A tryptophan, lying among methionines and ringed by charged side chains, marks the site on this target, a bacterial SRPBCC domain-containing protein. The starting design is a helical minibinder of 70 residues. Nothing here is measured: the structures and every effect on binding are a computer model's estimates, plausible but untested.

Target: MNEAVKDELLMNIDQTVEIKAAPEKVFEGLITHLCYMEGEPGKPGLKLKLERKPGGRWYRDLGNDSGHLWGFVQSIKPPTLLEIFGPMMISNPVATHLIVRLAPTPTGTKLVFKNEVFGPVPEEYKDEMKEGMGKGWRQMLDALKRELES

Starting binder: DDDLEEEVEELRELVEEAEEEDNEDLQALAFFAGYVIKNARKNPNALEDIKKFKALIKKLLERSRKEKEQ

Predicted structure:
């Protein structure tokens, strides 16, 4: 039985973006961006992988039986829903929840992105970490929008 | 802008350092910093964002390395 994590209740990101592209393209682009890692071509395990099924892994494979599990797909319904639960990339015992919903609009897609993180994060950098993660998710969504509308 | 390109390259080097650490907070920062790099030329706040990520990654690298010495 897991009790609620104390110390840090939540980073709460709740963003909406309108993208002038069909939901199917937005859904595929979203997954591509969730698997992006900056790095040099050819290095093993530079990209994240996402297995597109309930219970599928979102993880980084570094080879040689090494890697990082970022989470599990809790729900997926292409092209409208992706929900992931797990530690993501945080080394402390935290819980994170990521849910993205897509709805068609007359001109494209409305994407609603919610990410909640709670648990102990060292005090010396927790505020900067929260700001950095929020900026990072915003940057990912901005890049997705620009790429699909270009 | 020469200042922007220099800051981008410095951040890229820190991201590579962070990706090699077995500290998951650094992995998180590397992921997000990668998007700051990717968007730098189209982000009006790029210099501010880069400087914040550089400072945060350096802080966590120092912490991670101190923990290994113990």
């Amino acid at each position: 039985m897991n009790e609620a994590v104390k110390d840090e209740l939540l980073m709460n990101i709740d963003q909406t973006v309108e993208i002038k592209a069909a939901p199917e393209k937005v859904f595929e682009g979203l997954i591509t961006h969730l698997c992006y890692m900056e790095g040099e071509p050819g290095k093993p395990g530079l990209k994240l992988k996402l297995e597109r099924k309930p219970g599928g892994r979102w993880y980084r494979d570094l080879g040689n039986d090494s890697g990082h599990l970022w989470g599990f797909v809790q729900s997926i319904k292409p092209p409208t829903l992706l929900e992931i639960f797990g530690p993501m990339m945080i080394s402390n015992p935290v819980a994170t929840h990521l849910i993205v919903r897509l709805a068609p609009t007359p001109t494209g897609t409305k994407l609603v992105f919610k990410n909640e993180v709670f648990g102990p994060v060292p005090e010396e950098y927790k505020d900067e970490m929260k700001e950095g993660m929020g900026k990072g998710w915003r940057q990912m969504l901005d890049a997705l929008k620009r790429e699909l509308e270009s | 802008d020469d200042d922007l390109e220099e800051e981008v390259e410095e951040l890229r080097e820190l991201v590579e350092e962070a990706e090699e650490e077995d500290n998951e907070d650094l992995q998180a920062l590397a992921f997000f910093a990668g998007y700051v790099i990717k968007n730098a030329r189209k982000n009006p706040n790029a210099l501010e964002d880069i400087k914040k990520f550089k400072a945060l990654i350096k802080k966590l690298l120092e912490r991670s390395r101190k923990e290994k010495e113990q």

Each step changes the baseline, the best binder so far. Changed residues always belong to the binder, and the partners they touch belong to the target.

## Step 1

What do E16D, Y35L and R63I do together? Glu16 in helix 1 sits near the target's like-charged Glu40. Tyr35 in helix 2 hydrogen-bonds to His33 and lies against Met140 and its neighbours, while Arg63 in helix 3 forms a salt bridge with Glu124.

Prediction: The variant is far inferior by the score, with no reliable placement on the target. Losing the tyrosine's ring and hydroxyl may matter, but the three effects cannot be separated.

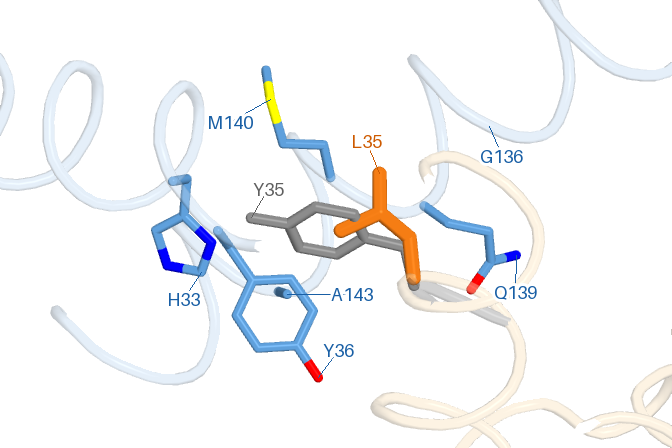
Y35L is overlaid on the baseline pose, with the old side chain gray, the new one orange and target residues, including His33 and Met140, blue. The close-ups each come from a single predicted structure, whose polar contacts are dashed; the discussion ignores those that don't recur across predictions.

## Step 2

Can histidine replace phenylalanine in F53H? Phe53 in helix 3 rests on target Gly132.

Prediction: The modelled interface deteriorates sharply, and the pose becomes uncertain. Glycine leaves a flat patch on the target helix, which probably suits a nonpolar ring better than a smaller, polar one.

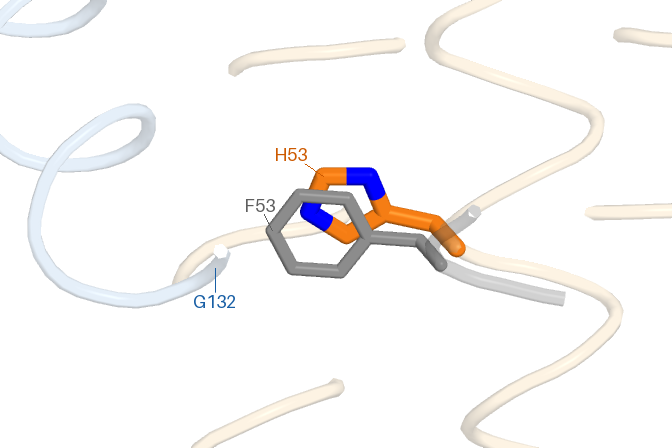
F53H is shown beside target Gly132.

## Step 3

How do F32L, G34N and D49Q fare? In helix 2, Phe32 contacts target Met89, Met133, Gly136 and Trp137, and Gly34 only grazes Tyr36 and Glu38. Asp49 in helix 3 pairs with Lys135.

Prediction: Predicted binding is greatly reduced, and no clear pose emerges. Poorer filling, crowding at position 34 or the lost charge could each contribute.

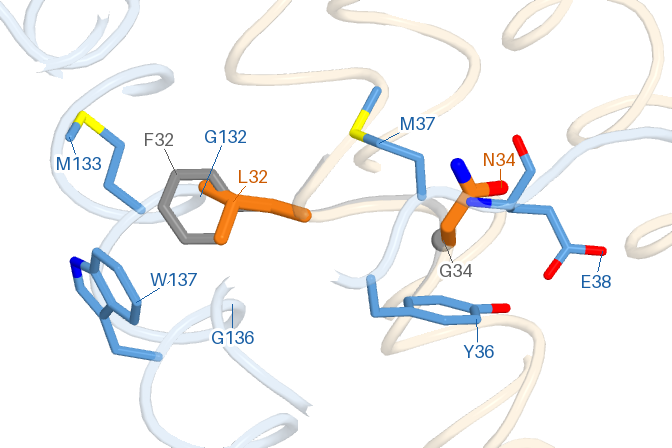
F32L and G34N are overlaid on the baseline pose near target Tyr36, Met133 and Trp137.

## Step 4

What follows from R12F? Arg12 in helix 1 makes a salt bridge with target Glu38.

Prediction: The modelled interface improves, and R12F enters the baseline. Phe12 lies against target Glu40 and Lys43, whose carbon stems may offer more than an exposed salt bridge does. Elsewhere, binder Gln27 gains a hydrogen bond to target His68, and binder Asp25 loses one to Ser91.

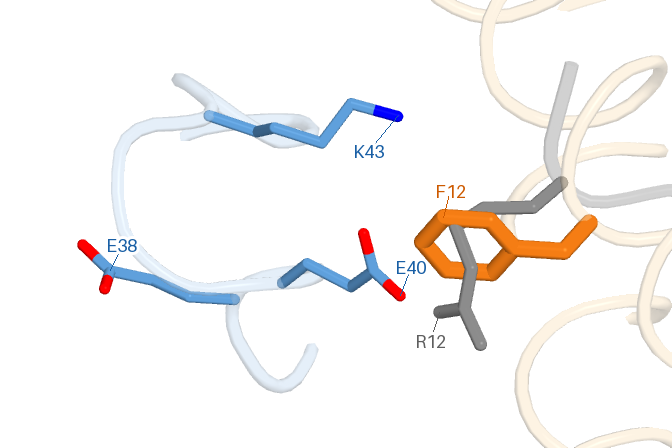
R12F is shown with target Glu38, Glu40 and Lys43.

## Step 5

What happens with D25Y, F32A and R63F? Asp25 in helix 2 hydrogen-bonds to target Tyr125 and the Ser91 backbone. Phe32 meets Trp137, and Arg63 pairs with Glu124.

Prediction: By the score this design is far inferior, and its position is unresolved. It likely suffers from giving up polar anchors and a large hydrophobic contact at once.

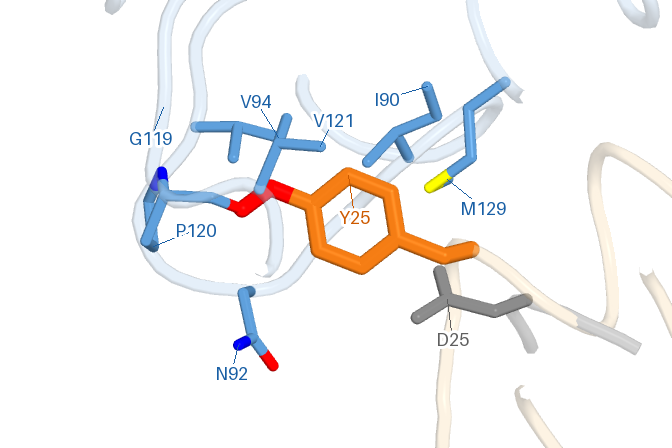
D25Y is shown with target Ile90, Asn92 and Met129.

## Step 6

How does E24T compare? Glu24 in helix 2 leans on target His68 and Ser91.

Prediction: Predicted binding is reduced. Thr24 adds hydrogen bonds to target Ile90 and Ser91, while binder Gln27 loses touch with Leu46. These contacts do not readily explain the decline, so extra hydrogen bonds are no guarantee of progress.

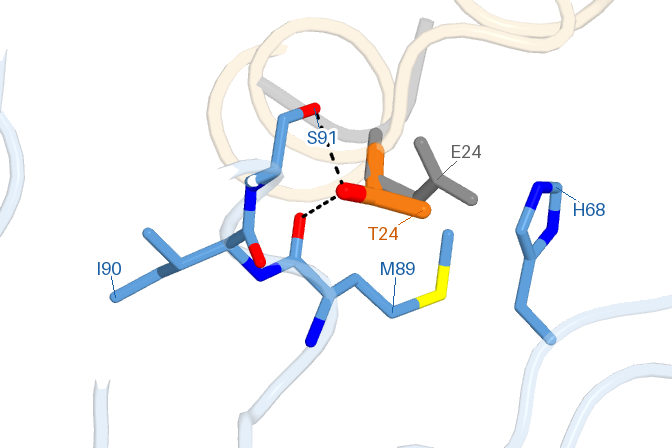
E24T appears beside target His68, Ile90 and Ser91.

## Step 7

What is the effect of E16K, K38Y and D49N? In the baseline, Glu16, Lys38 and Asp49, one on each helix, form salt bridges with target Lys43, Glu147 and Lys135, respectively.

Prediction: The modelled interface deteriorates severely, leaving no dependable pose. Removing complementary charges is a plausible cause, though no single change can be blamed.

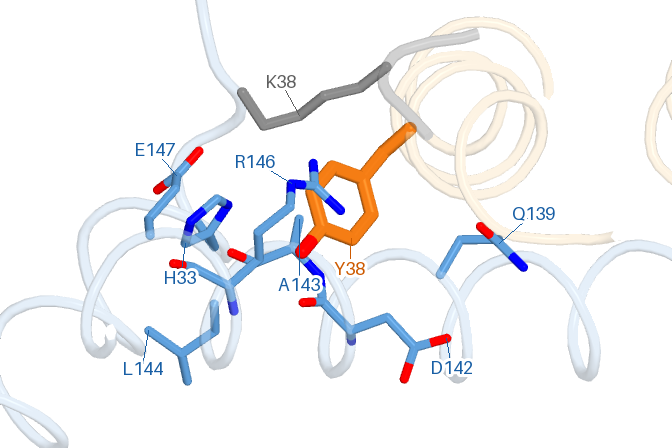
K38Y is overlaid on the baseline pose near target Ala143 and Glu147.

## Step 8

Where do Q27E, F32Y and R63S lead? Gln27 in helix 2 hydrogen-bonds to target Arg60 and His68. Phe32 sits against Met133 and Trp137, and Arg63 against Pro122, Glu124 and Tyr125.

Prediction: Predicted binding is much reduced, and the model cannot settle the binder. A hydroxyl in nonpolar surroundings may be costly, as may either other change.

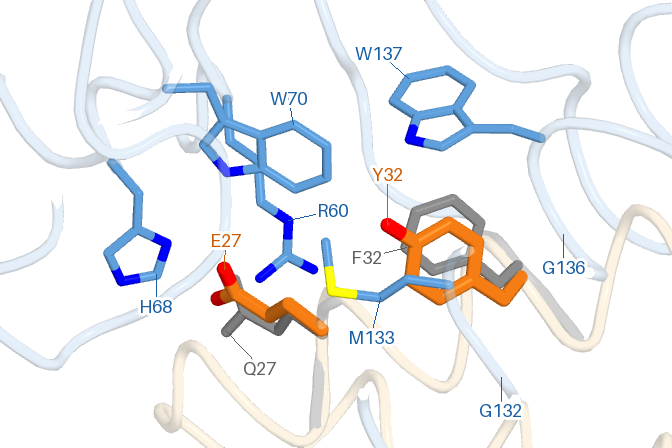
F32Y and Q27E are overlaid on the baseline pose near target Arg60, His68 and Trp137.

## Step 9

What comes of D25A, N39E and K58R? Asp25 hydrogen-bonds to target Ser91 and Tyr125, and Asn39 in helix 2 to Gln139 and Arg146. Lys58 in helix 3 has no lasting partner.

Prediction: The result is far inferior by the score, without a trustworthy pose. Disturbed hydrogen bonding at both ends of helix 2 is a possible reason.

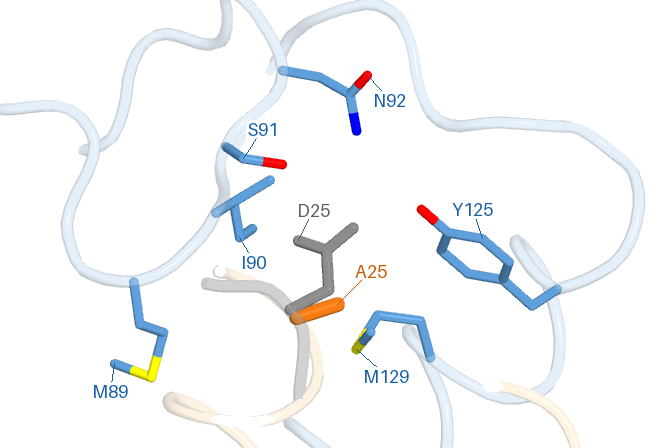
D25A is overlaid on the baseline pose near target Ser91 and Tyr125.

## Step 10

How does the binder respond to E24M, F31V and F32V? Glu24 touches target His68 and Ser91. Phe31 in helix 2 contacts Leu34, Leu46, Leu48 and Trp70, and shares Trp137 with binder Phe32.

Prediction: The modelled interface deteriorates greatly, and placement is unclear. Valines probably reach less deeply than the rings, and they favor helices less.

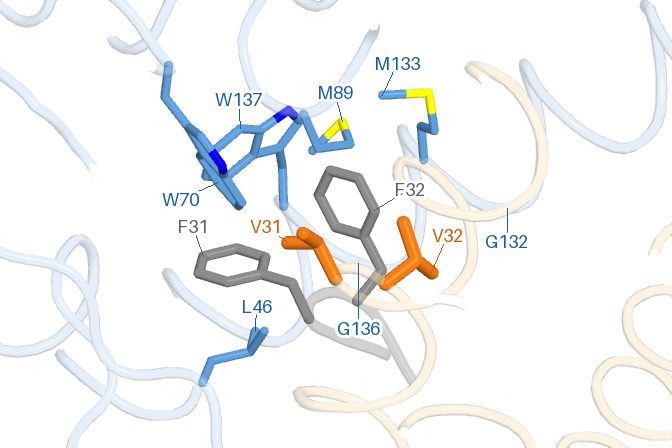
F31V and F32V are shown with target Trp70, Met133 and Trp137.

## Step 11

What does Q27E do alone? Gln27 touches target Leu46 as well as hydrogen-bonding to Arg60 and His68.

Prediction: Predicted binding is sharply reduced, with no convincing pose. The contacts do not explain this, since target Arg60 could pair with an acid. Perhaps, in this baseline, the charge sheds water without enough compensation.

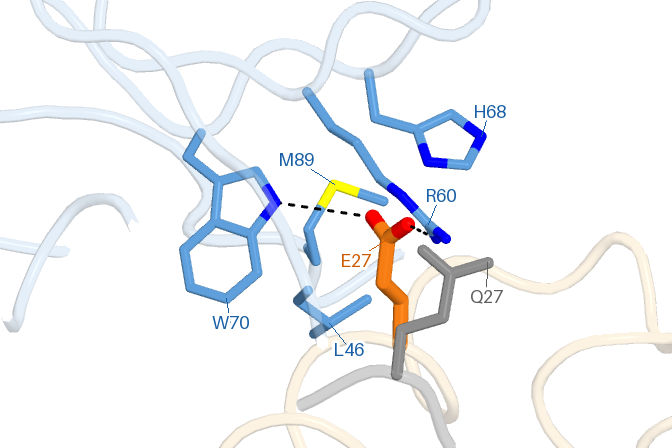
Q27E appears with target Arg60, His68 and Trp70.

## Step 12

What about F31I, F32L and D49A? Both phenylalanines lie against target Trp137, and Asp49 pairs with Lys135.

Prediction: This variant is far inferior by the score and finds no definite position. Hydrophobicity without aromatic shape may be insufficient, although the loss of Asp49's charge clouds that reading.

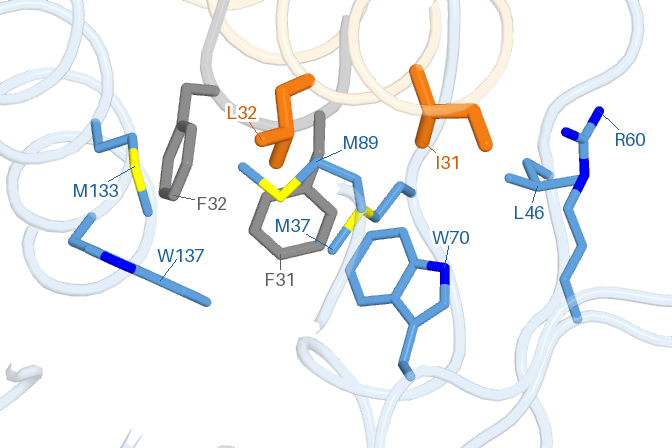
F31I and F32L are shown among target Trp70, Met89 and Trp137.

## Step 13

How does N39E fare by itself? Asn39 hydrogen-bonds to target Arg146 and to both the side chain and backbone of Gln139.

Prediction: The modelled interface deteriorates drastically, leaving the pose in doubt. Glutamate is longer and cannot donate hydrogen bonds, which likely outweighs any attraction to Arg146.

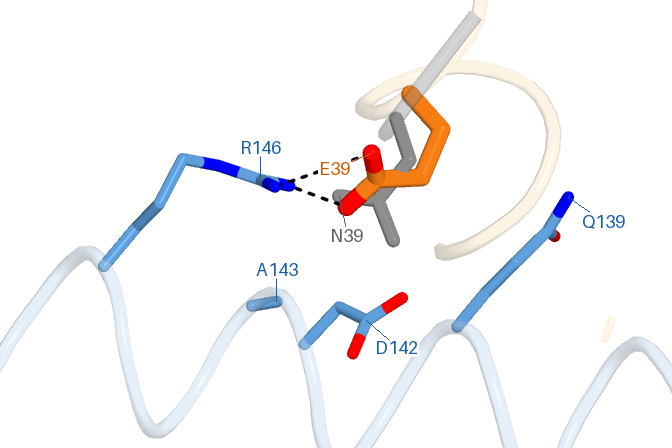
N39E is shown near target Gln139, Asp142 and Arg146.

## Step 14

What does R63Y bring? Arg63 rests on target Pro122 and Tyr125 while pairing with Glu124.

Prediction: The design is inferior by the score. Tyr63 touches only Glu124, without a salt bridge, and distant binder Glu19 loses contact with target Gly45, Leu46 and Arg60. Arginine's combination of reach and charge seems useful here.

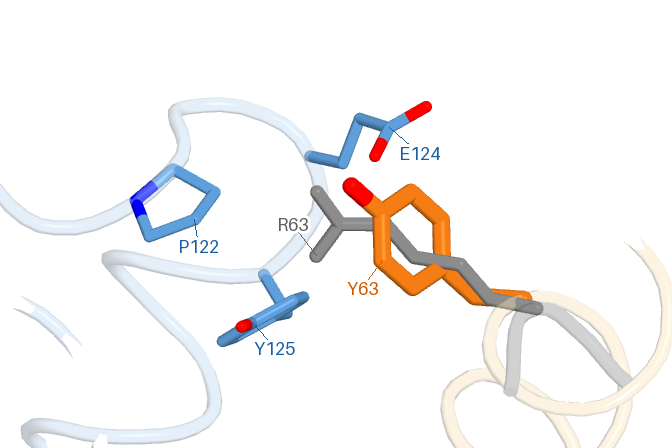
R63Y appears with target Pro122, Glu124 and Tyr125.

## Step 15

What happens when A28V adds bulk? Ala28 in helix 2 touches target Met89.

Prediction: Predicted binding is reduced. Val28 still reaches only Met89, while binder Glu19 and Gln27 lose contacts. Branching next to the backbone may nudge the helix without filling new space.

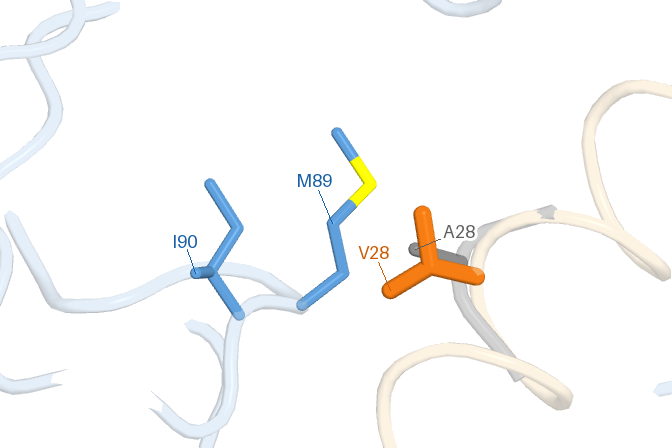
A28V is shown beside target Met89 and Ile90.

## Step 16

How do E24M, D49I and L56K compare? Glu24 contacts target His68 and Ser91, Asp49 pairs with Lys135, and Leu56 in helix 3 lies along Glu128.

Prediction: The modelled interface deteriorates steeply, with no assured pose. Losing Asp49's salt bridge may contribute, but its effect is not isolated.

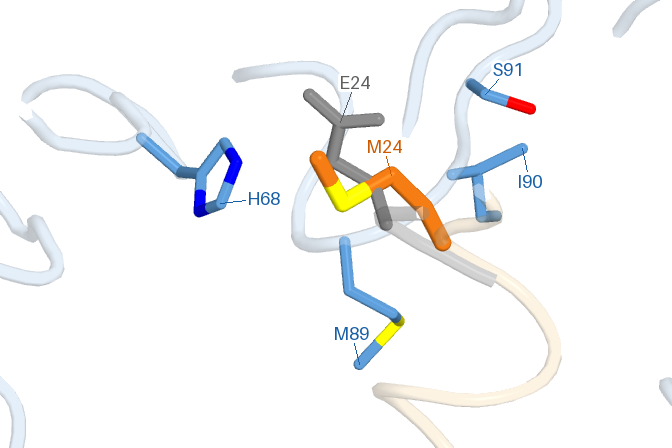
E24M appears near target His68 and Ser91.

## Step 17

What do E19L, Q27E and A28L do together? Glu19 in helix 1 touches target Gly45 and Leu46, and its backbone bonds to Arg60. Gln27 hydrogen-bonds to Arg60 and His68, and Ala28 meets Met89.

Prediction: Predicted binding is greatly improved, and all three changes join the baseline. Leu19 keeps the Leu46 and Arg60 contacts. Glu27 forms a salt bridge with target Arg60 and hydrogen bonds with His68 and Trp70. Leu28 reaches target Trp70, Met88, Ile90 and Met133.

Since Q27E alone fares badly, its effect depends on its companions. Leucine at 28, longer than valine and branched farther out, may fill a hollow and help seat the glutamate, but its share cannot be separated from that of E19L.

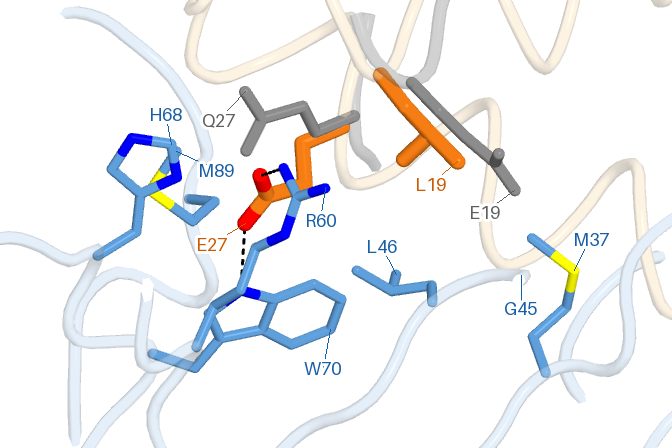
Q27E and E19L are shown with target Leu46, Arg60, His68 and Trp70.

## What this target wants

The best design overall carries R12F, E19L, Q27E and A28L. It is far superior to the start by the score, and its interface is modelled with confidence.

Final binder: DDDLEEEVEELFELVEEALEEDNEDLELLAFFAGYVIKNARKNPNALEDIKKFKALIKKLLERSRKEKEQ

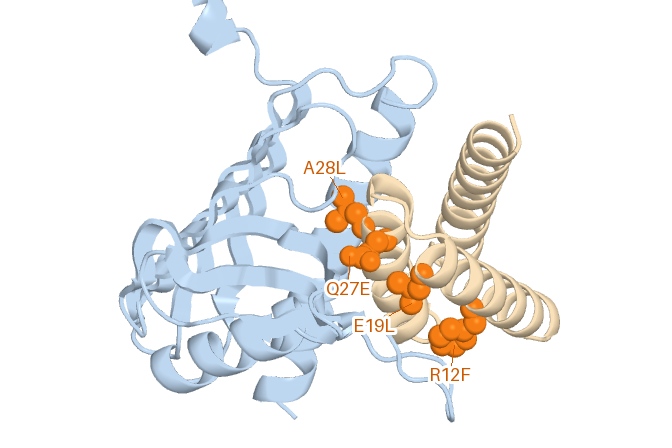
The final complex shows the target pale blue and the binder pale orange, with side chains that differ from the start as orange spheres.

The predictions favor a hydrophobic centre on binder helix 2, with Leu28, Phe31 and Phe32 covering the region around target Trp70, Met133 and Trp137. Tyr35 extends it and bonds to target His33. Every variant replacing one of these aromatics does poorly, though always alongside other changes.

Around that centre, they favor closely matched polar groups: binder Asp25 at target Ser91 and Tyr125, the Asn39 amide at Gln139 and Arg146, and Glu27 at Arg60 when accompanied by Leu19 and Leu28. On the flanking helices, they prefer nonpolar rings at binder positions 12 and 53 and arginine at 63. Binder Lys38 and Asp49 supply salt bridges whose individual worth is untested.

The predictions argue against threonine at 24, valine at 28, glutamate at 39, histidine at 53, tyrosine at 63, and glutamate introduced alone at 27.